Tuning a nanobody against bacterial thioredoxin

The target was bacterial thioredoxin: MAGPNTLEFTDENFEAEVEGAGVPVLVDFWAEWCGPCQMLGPVIDELATDFNDRARVGKLDFDAAPQTAARFGVHSIPTVILFHEGKEVDRIVGLRPKADYQKRLEALLASA

The starting nanobody, numbered sequentially rather than by an antibody scheme, was: EVQLLESGGGLVQPGGSLRLSCAASGRTFSNFLVGWFRQAPGKGREFVATIRLKSGYTYYGDSVKGRFTISRDNSKNTAYLQMNSLRAEDTAVYYCAASKGAASNFGEEESYKYWGQGTQVTVSS

The predicted pose of the binder on its target:
Amino acid sequence: MAGPNTLEFTDENFEAEVEGAGVPVLVDFWAEWCGPCQMLGPVIDELATDFNDRARVGKLDFDAAPQTAARFGVHSIPTVILFHEGKEVDRIVGLRPKADYQKRLEALLASA
Amino acid sequence: EVQLLESGGGLVQPGGSLRLSCAASGRTFSNFLVGWFRQAPGKGREFVATIRLKSGYTYYGDSVKGRFTISRDNSKNTAYLQMNSLRAEDTAVYYCAASKGAASNFGEEESYKYWGQGTQVTVSS
Repeated sequence: MAGPNTLEFTDENFEAEVEGAGVPVLVDFWAEWCGPCQMLGPVIDELATDFNDRARVGKLDFDAAPQTAARFGVHSIPTVILFHEGKEVDRIVGLRPKADYQKRLEALLASA
Repeated sequence: EVQLLESGGGLVQPGGSLRLSCAASGRTFSNFLVGWFRQAPGKGREFVATIRLKSGYTYYGDSVKGRFTISRDNSKNTAYLQMNSLRAEDTAVYYCAASKGAASNFGEEESYKYWGQGTQVTVSS
């Protein structure tokens, strides 16, 4: 299960929780069978805690939400997609250091 | 160990249809990404389509999107490629490929560890 501040995004809630959000959203597209995705999981949990009152940070299980993964053209995992005002504004393919995700979230918050 | 066997290739006229099969021997594939690549004479391998057997997620190369459909039958450890509206440029050897969840990019041949021997598809009048 995700950390206490990490949201779970699904095919059923994605429109409301991500596209309908009033704050920036970070979505981690992951799967249990993906080793680098599992290494990224704790980093996403830390970001969720760090940005708890300023942004939504959550995970989307690639095997449980295939329609959303296909809709956004996710064909490599892990992939992190950043949303602002209901639209994709950035994506990071592959495993990156925490600072890369943090910097992008902070930039979105500064431009809001 | 996984062995892949393609079938269903052949000669077909432009505008026609053909269905390729990729059967796996050995074990249940439920955690696999199974796809198709093709190689025309004098060219490198081109990604065609892939399916995540567990979820049914599909991803298609731009040149075949809308004309080809990839599907699965997990009870038979088999993936299928339905090829419609075939064109001369679809002529190639079609290879089935599989990866057991270690793929970092689903459209790159380097992500697939297991490969079939290929089946010839020829689109000619």

All structures and binding outcomes here were computed, and none was measured in an experiment.

The first mutant changed Phe106 to Leu in the binder's CDR3 loop, and it ranked worse than the starting baseline. Phe106 had rested against the target's Trp33, Phe62, His75, Ser76 and Ile77, with a backbone-to-backbone hydrogen bond to His75. With leucine, the binder had no reliable predicted placement, suggesting that a smaller hydrophobic group could not replace a flat ring among these aromatic neighbours.

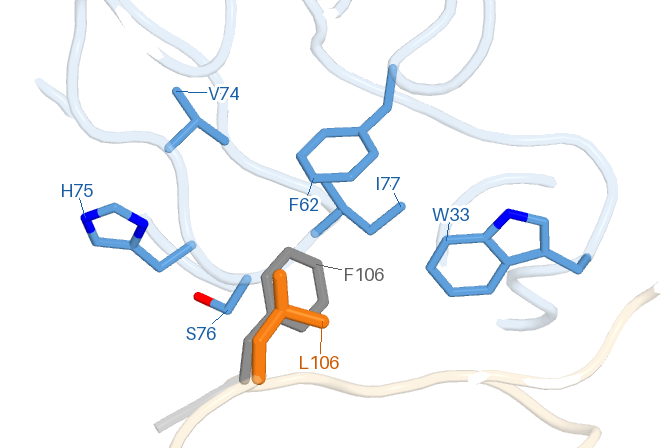
Phe106 (gray) to Leu (orange), with target residues in blue, including Trp33, Phe62 and His75. Throughout, dashed lines are the polar contacts of just the one model drawn; some don't hold up in repeat predictions, and the text doesn't count them.

Swapping the binder's Phe106 to Thr also ranked worse. The pose was again uncertain. Threonine has the same backbone hydrogen-bonding groups, so the likelier loss was the ring's broad packing surface.

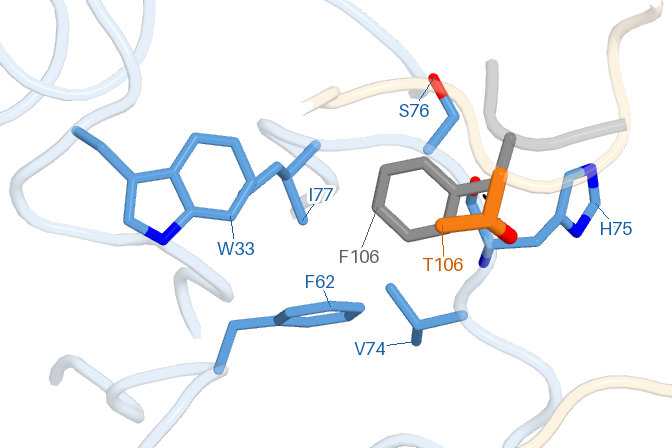
Phe106 to Thr, beside target Trp33, Phe62 and His75.

The next mutant paired Phe32 to Ser in CDR1 with Ala102 to Val in CDR3, and ranked worse. Phe32 had made no consistent target contact, and Ala102 only grazed target Trp33. Those contacts did not explain why the complex became uncertain.

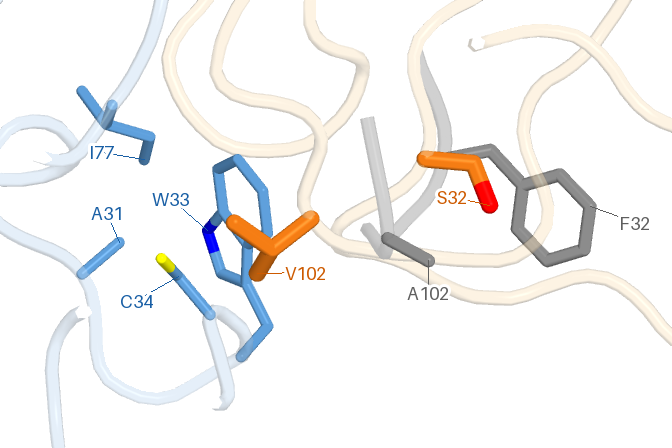
Phe32 to Ser and Ala102 to Val, laid onto the earlier pose, with target Ala31, Trp33, Cys34 and Ile77.

Changing Tyr57 to Thr in CDR2, along with Ala102 to Phe, gave a worse ranking. Tyr57 had lain against target Phe62, Ala69 and Ala70 and hydrogen-bonded to the backbone of Val74. No convincing pose remained. Threonine was probably too short to do both jobs, although the added bulk at 102 could also have mattered.

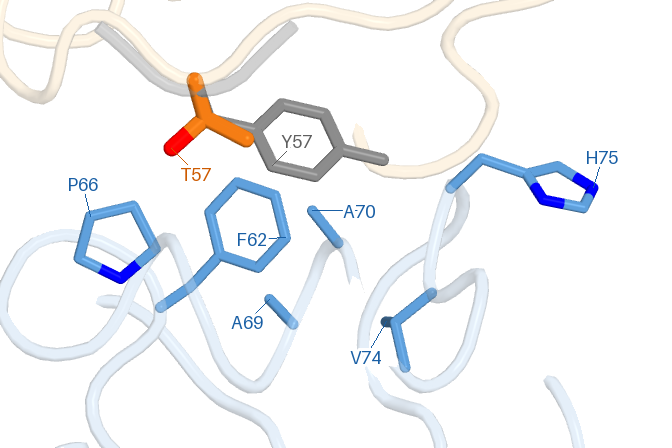
Tyr57 to Thr, laid onto the earlier pose, near target Phe62, Ala69, Ala70 and Val74.

Two CDR3 swaps, Gly101 to Asp and Asn105 to Asp, together ranked better. Position 101 only brushed target Trp33 before and after. At 105, faint contact with target His75 and Ser76 gave way to packing and a hydrogen bond with His75. A carboxylate is a good acceptor for histidine, making this a plausible source of the gain, though neither swap was made alone. Both entered the baseline.

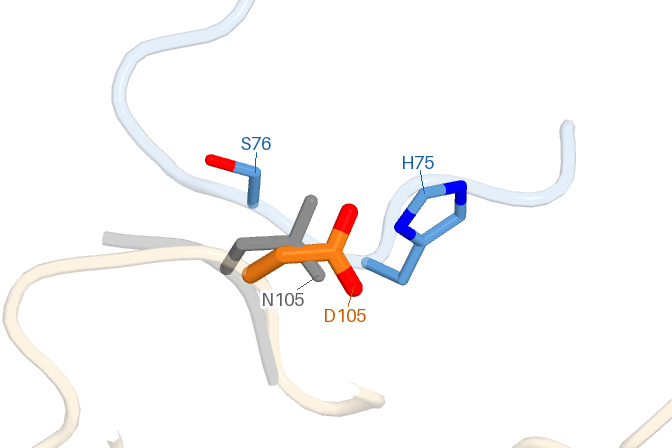
Asn105 to Asp, beside target His75 and Ser76.

Against this new baseline, Ser55 to Asp in CDR2 ranked far worse. The small serine had sat against target Asp63 and Pro66, and the mutant could not be placed with confidence. A negative charge so near Asp63 was probably repelled.

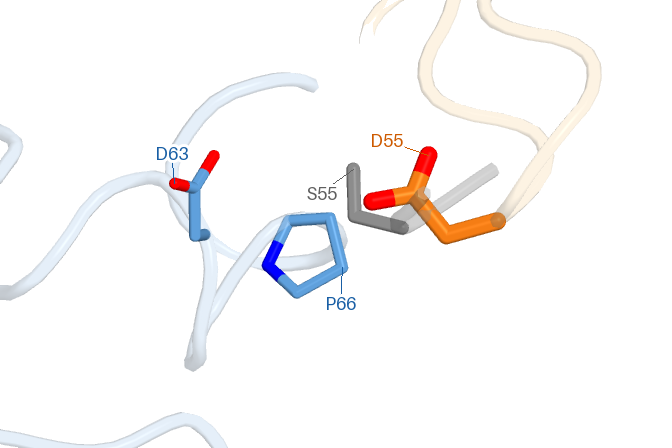
Ser55 to Asp, beside target Asp63 and Pro66.

A mutant combining Asp101 to Asn and Asp105 to Tyr ranked far worse. It removed two acidic CDR3 side chains, one skimming target Trp33 and the other hydrogen-bonded to target His75, and left no dependable pose. The lost hydrogen bond was the stronger suspect.

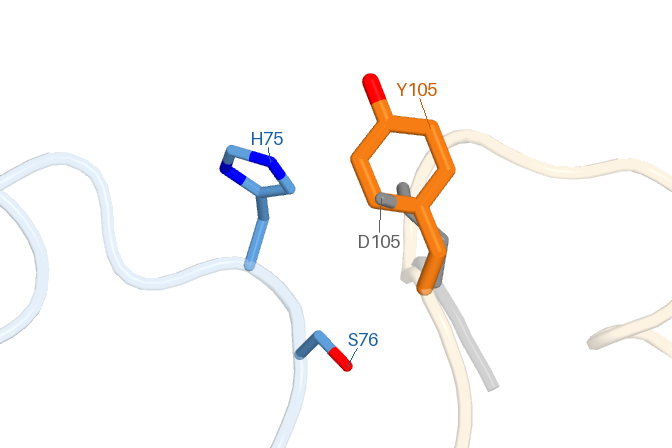
Asp105 to Tyr from the paired swap, with target His75 and Ser76.

Back in CDR2, Tyr59 to Arg ranked far worse. The tyrosine had leaned on target His75, and with arginine the predicted complex was unsettled. A flexible, positively charged side chain was probably a poorer partner for histidine than an aromatic ring.

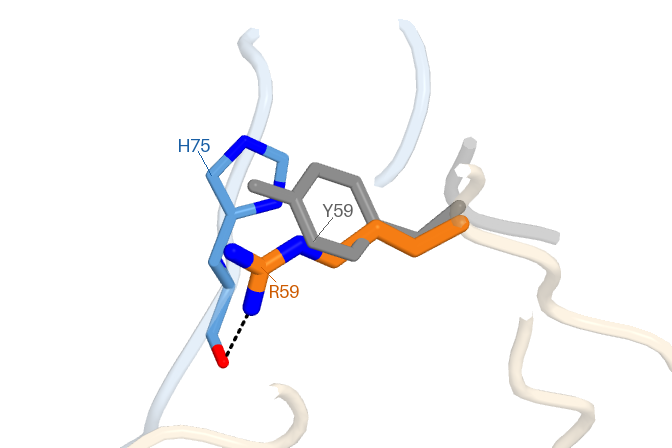
Tyr59 to Arg, beside target His75.

On its own, the binder's Asp105 to Tyr ranked far worse. This swap was thus enough to unsettle the prediction without any change at 101. A bulky neutral ring seemed a poor substitute for the compact carboxylate that had hydrogen-bonded to target His75.

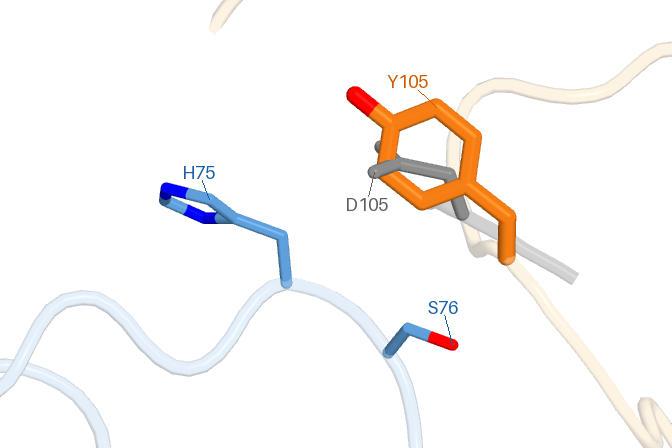
Asp105 to Tyr, with target His75 and Ser76.

Pairing Asp105 to Asn with Lys113 to Asp, both in CDR3, produced a worse ranking. Lys113 had no lasting contact with the target, whereas Asp105 had engaged target His75, and the mutant's placement was doubtful. This fitted a preference for the acid over its neutral amide at 105, but the charge reversal at 113 could have contributed.

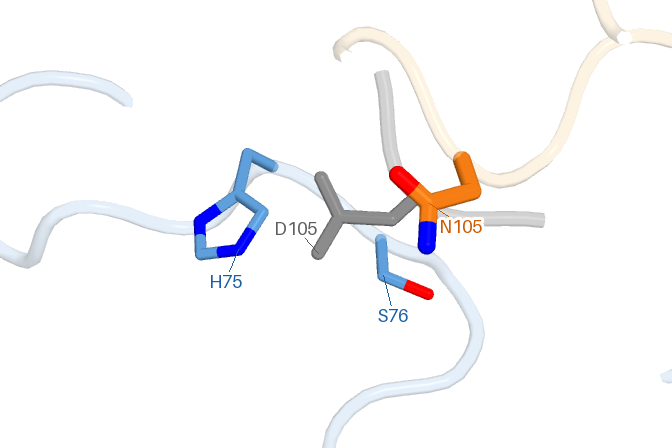
Asp105 to Asn, with target His75 and Ser76.

The binder's Tyr59 to Gln ranked far worse. In place of the ring's contact with target His75, there was no trustworthy pose. Since neutral glutamine fared badly just as arginine had, the missing ring was a likelier explanation than charge alone.

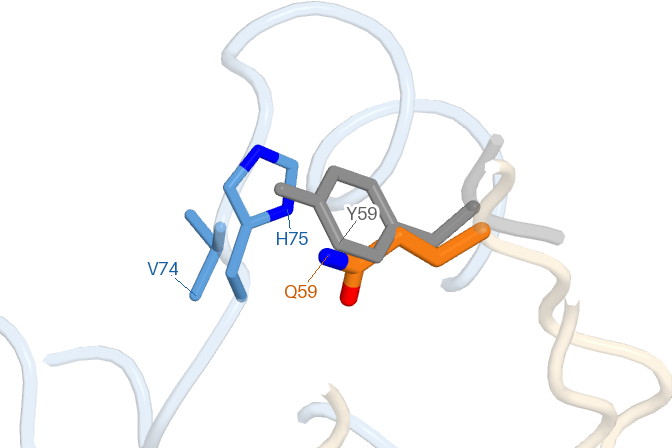
Tyr59 to Gln, near target Val74 and His75.

With Arg52 to Ile and Tyr57 to Val in CDR2, the design ranked far worse. Arg52 had lain against target Trp33 and formed a salt bridge with Asp63, while Tyr57 had covered the patch around target Phe62 and bonded to the Val74 backbone. The mutant found no clear position. Neither branched hydrophobic side chain could supply those polar interactions, though the cost could not be divided between them.

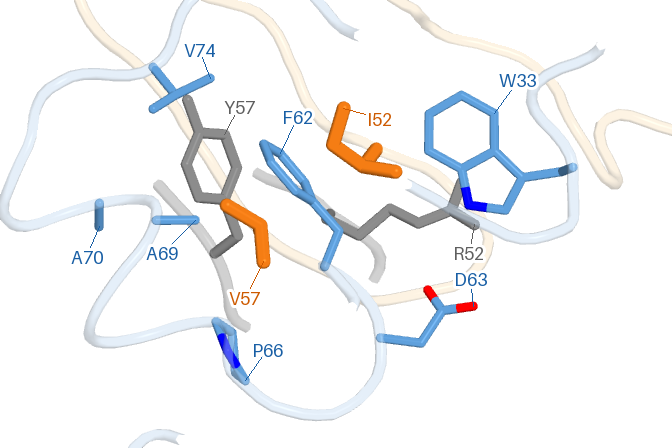
Arg52 to Ile and Tyr57 to Val, with target residues including Trp33, Phe62, Asp63 and Val74.

Another CDR2 pair, Lys54 to Arg and Thr58 to Ile, ranked about the same. Arg54 formed a salt bridge with target Asp63, which lysine had only grazed, and position 58 stayed in faint contact with target Ala70. The added bridge may have counted for little because the binder's Arg52 already paired with Asp63 in the baseline. Neither swap was kept.

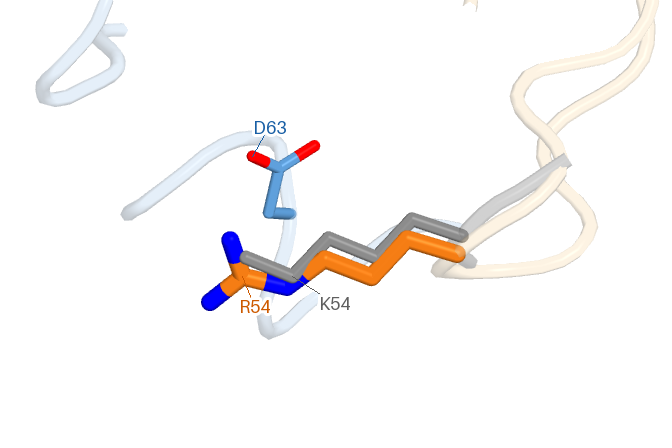
Lys54 to Arg, beside target Asp63.

Swapping the binder's Arg52 to Leu and Ser55 to Gly left the ranking essentially unchanged. Leu52 gave up the salt bridge but nestled against target Trp33 and Phe62, while Gly55 only skimmed Asp63 and Pro66. Meanwhile, the binder's Lys54 picked up a salt bridge with Asp63, which may have compensated. The baseline stayed as it was.

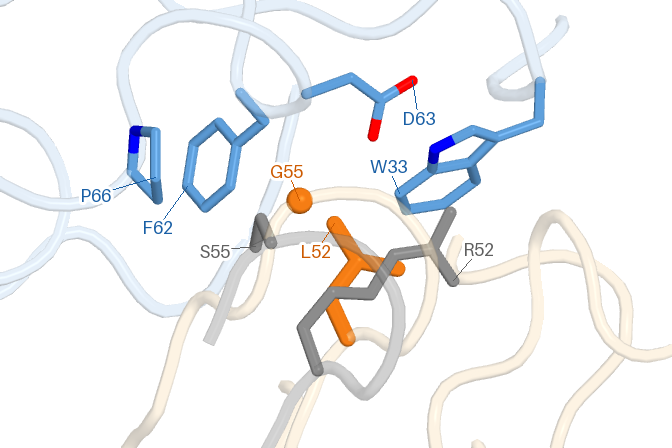
Arg52 to Leu and Ser55 to Gly, with target Trp33, Phe62, Asp63 and Pro66.

Leu53 to Met in CDR2, combined with Ser111 to Leu in CDR3, ranked better. Neither position touched the target consistently, before or after. Elsewhere, however, the binder's Leu33 settled against target Trp33, and its Ala102 against target Ile77. The swaps may have shifted the loops indirectly, but their own contacts did not explain the gain. Both joined the baseline.

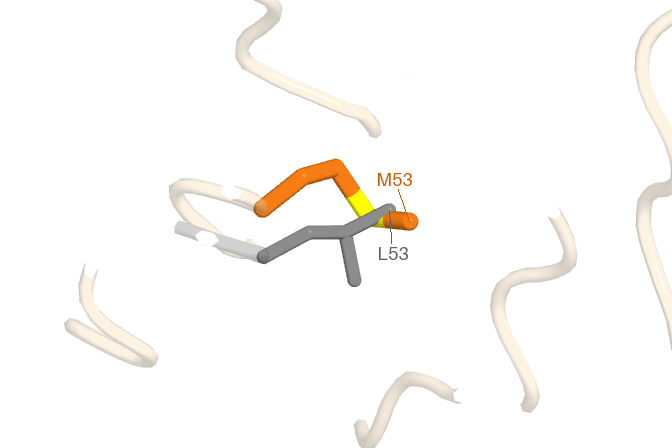
Leu53 to Met, with no target residue close enough to draw.

A mutant carrying Ser55 to Ala and Tyr59 to Glu in CDR2 ranked far worse. Ser55 had met target Asp63 and Pro66, Tyr59 had met His75, and the new pose was unreliable. Losing the ring at 59 again seemed the likely cause, although the missing serine hydroxyl could not be ruled out.

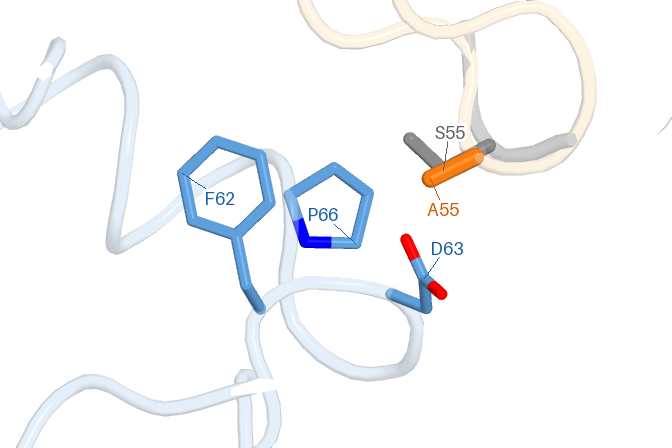
Ser55 to Ala, laid onto the earlier pose, with target Phe62, Asp63 and Pro66.

In CDR3, Asp101 to Pro ranked far better. Where aspartate had only brushed target Trp33, proline sat against it, and the binder's Ala103 gained contact with target Pro36. In exchange, the binder's Leu33 and Arg52 lost their packing against Trp33, as did its Lys54 against Asp63. Proline's nonpolar ring suits the face of a tryptophan, and its rigid backbone may also have steadied the loop. The swap was kept.

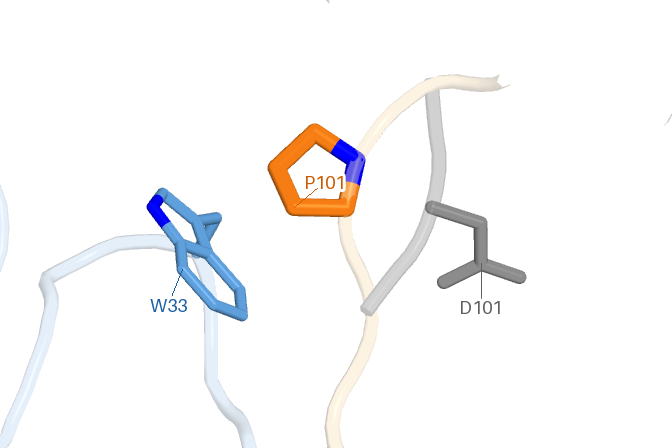
Asp101 to Pro, with the old binder laid onto the new pose, beside target Trp33.

That mutant was the best design overall, ranking far better than the start and with a confidently predicted interface. It carried Leu53 to Met, Gly101 to Pro, Asn105 to Asp and Ser111 to Leu.

Its sequence was: EVQLLESGGGLVQPGGSLRLSCAASGRTFSNFLVGWFRQAPGKGREFVATIRMKSGYTYYGDSVKGRFTISRDNSKNTAYLQMNSLRAEDTAVYYCAASKPAASDFGEEELYKYWGQGTQVTVSS

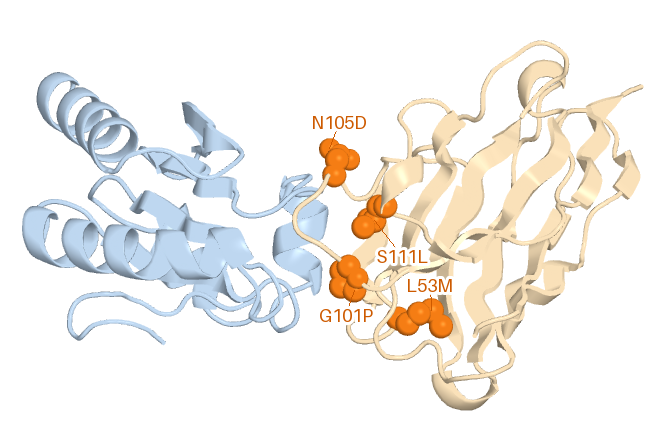
The whole final complex, with the target pale blue, the binder pale orange and the side chains that differ from the start as orange spheres.

Against this target, the predictions favored an interface carried by three aromatic binder residues. Phe106 sat among target Trp33, Phe62 and His75. Tyr57 covered target Phe62, Pro66, Ala69 and Ala70 while hydrogen-bonding to the Val74 backbone, and Tyr59 rested on His75. Around them, the predictions favored proline at 101 against target Trp33, aspartate at 105 to hydrogen-bond with His75, and a small neutral residue at 55. A positive partner for target Asp63 also seemed useful, usually Arg52, though Lys54 appeared able to stand in. Met53 and Leu111 helped as a pair, apparently indirectly.

The changes to avoid were an acid at 55 beside target Asp63, a bulky tyrosine at 105, and loss of the ring at 59 or 106. The same probably held for the ring at 57, although it was only ever replaced alongside another swap.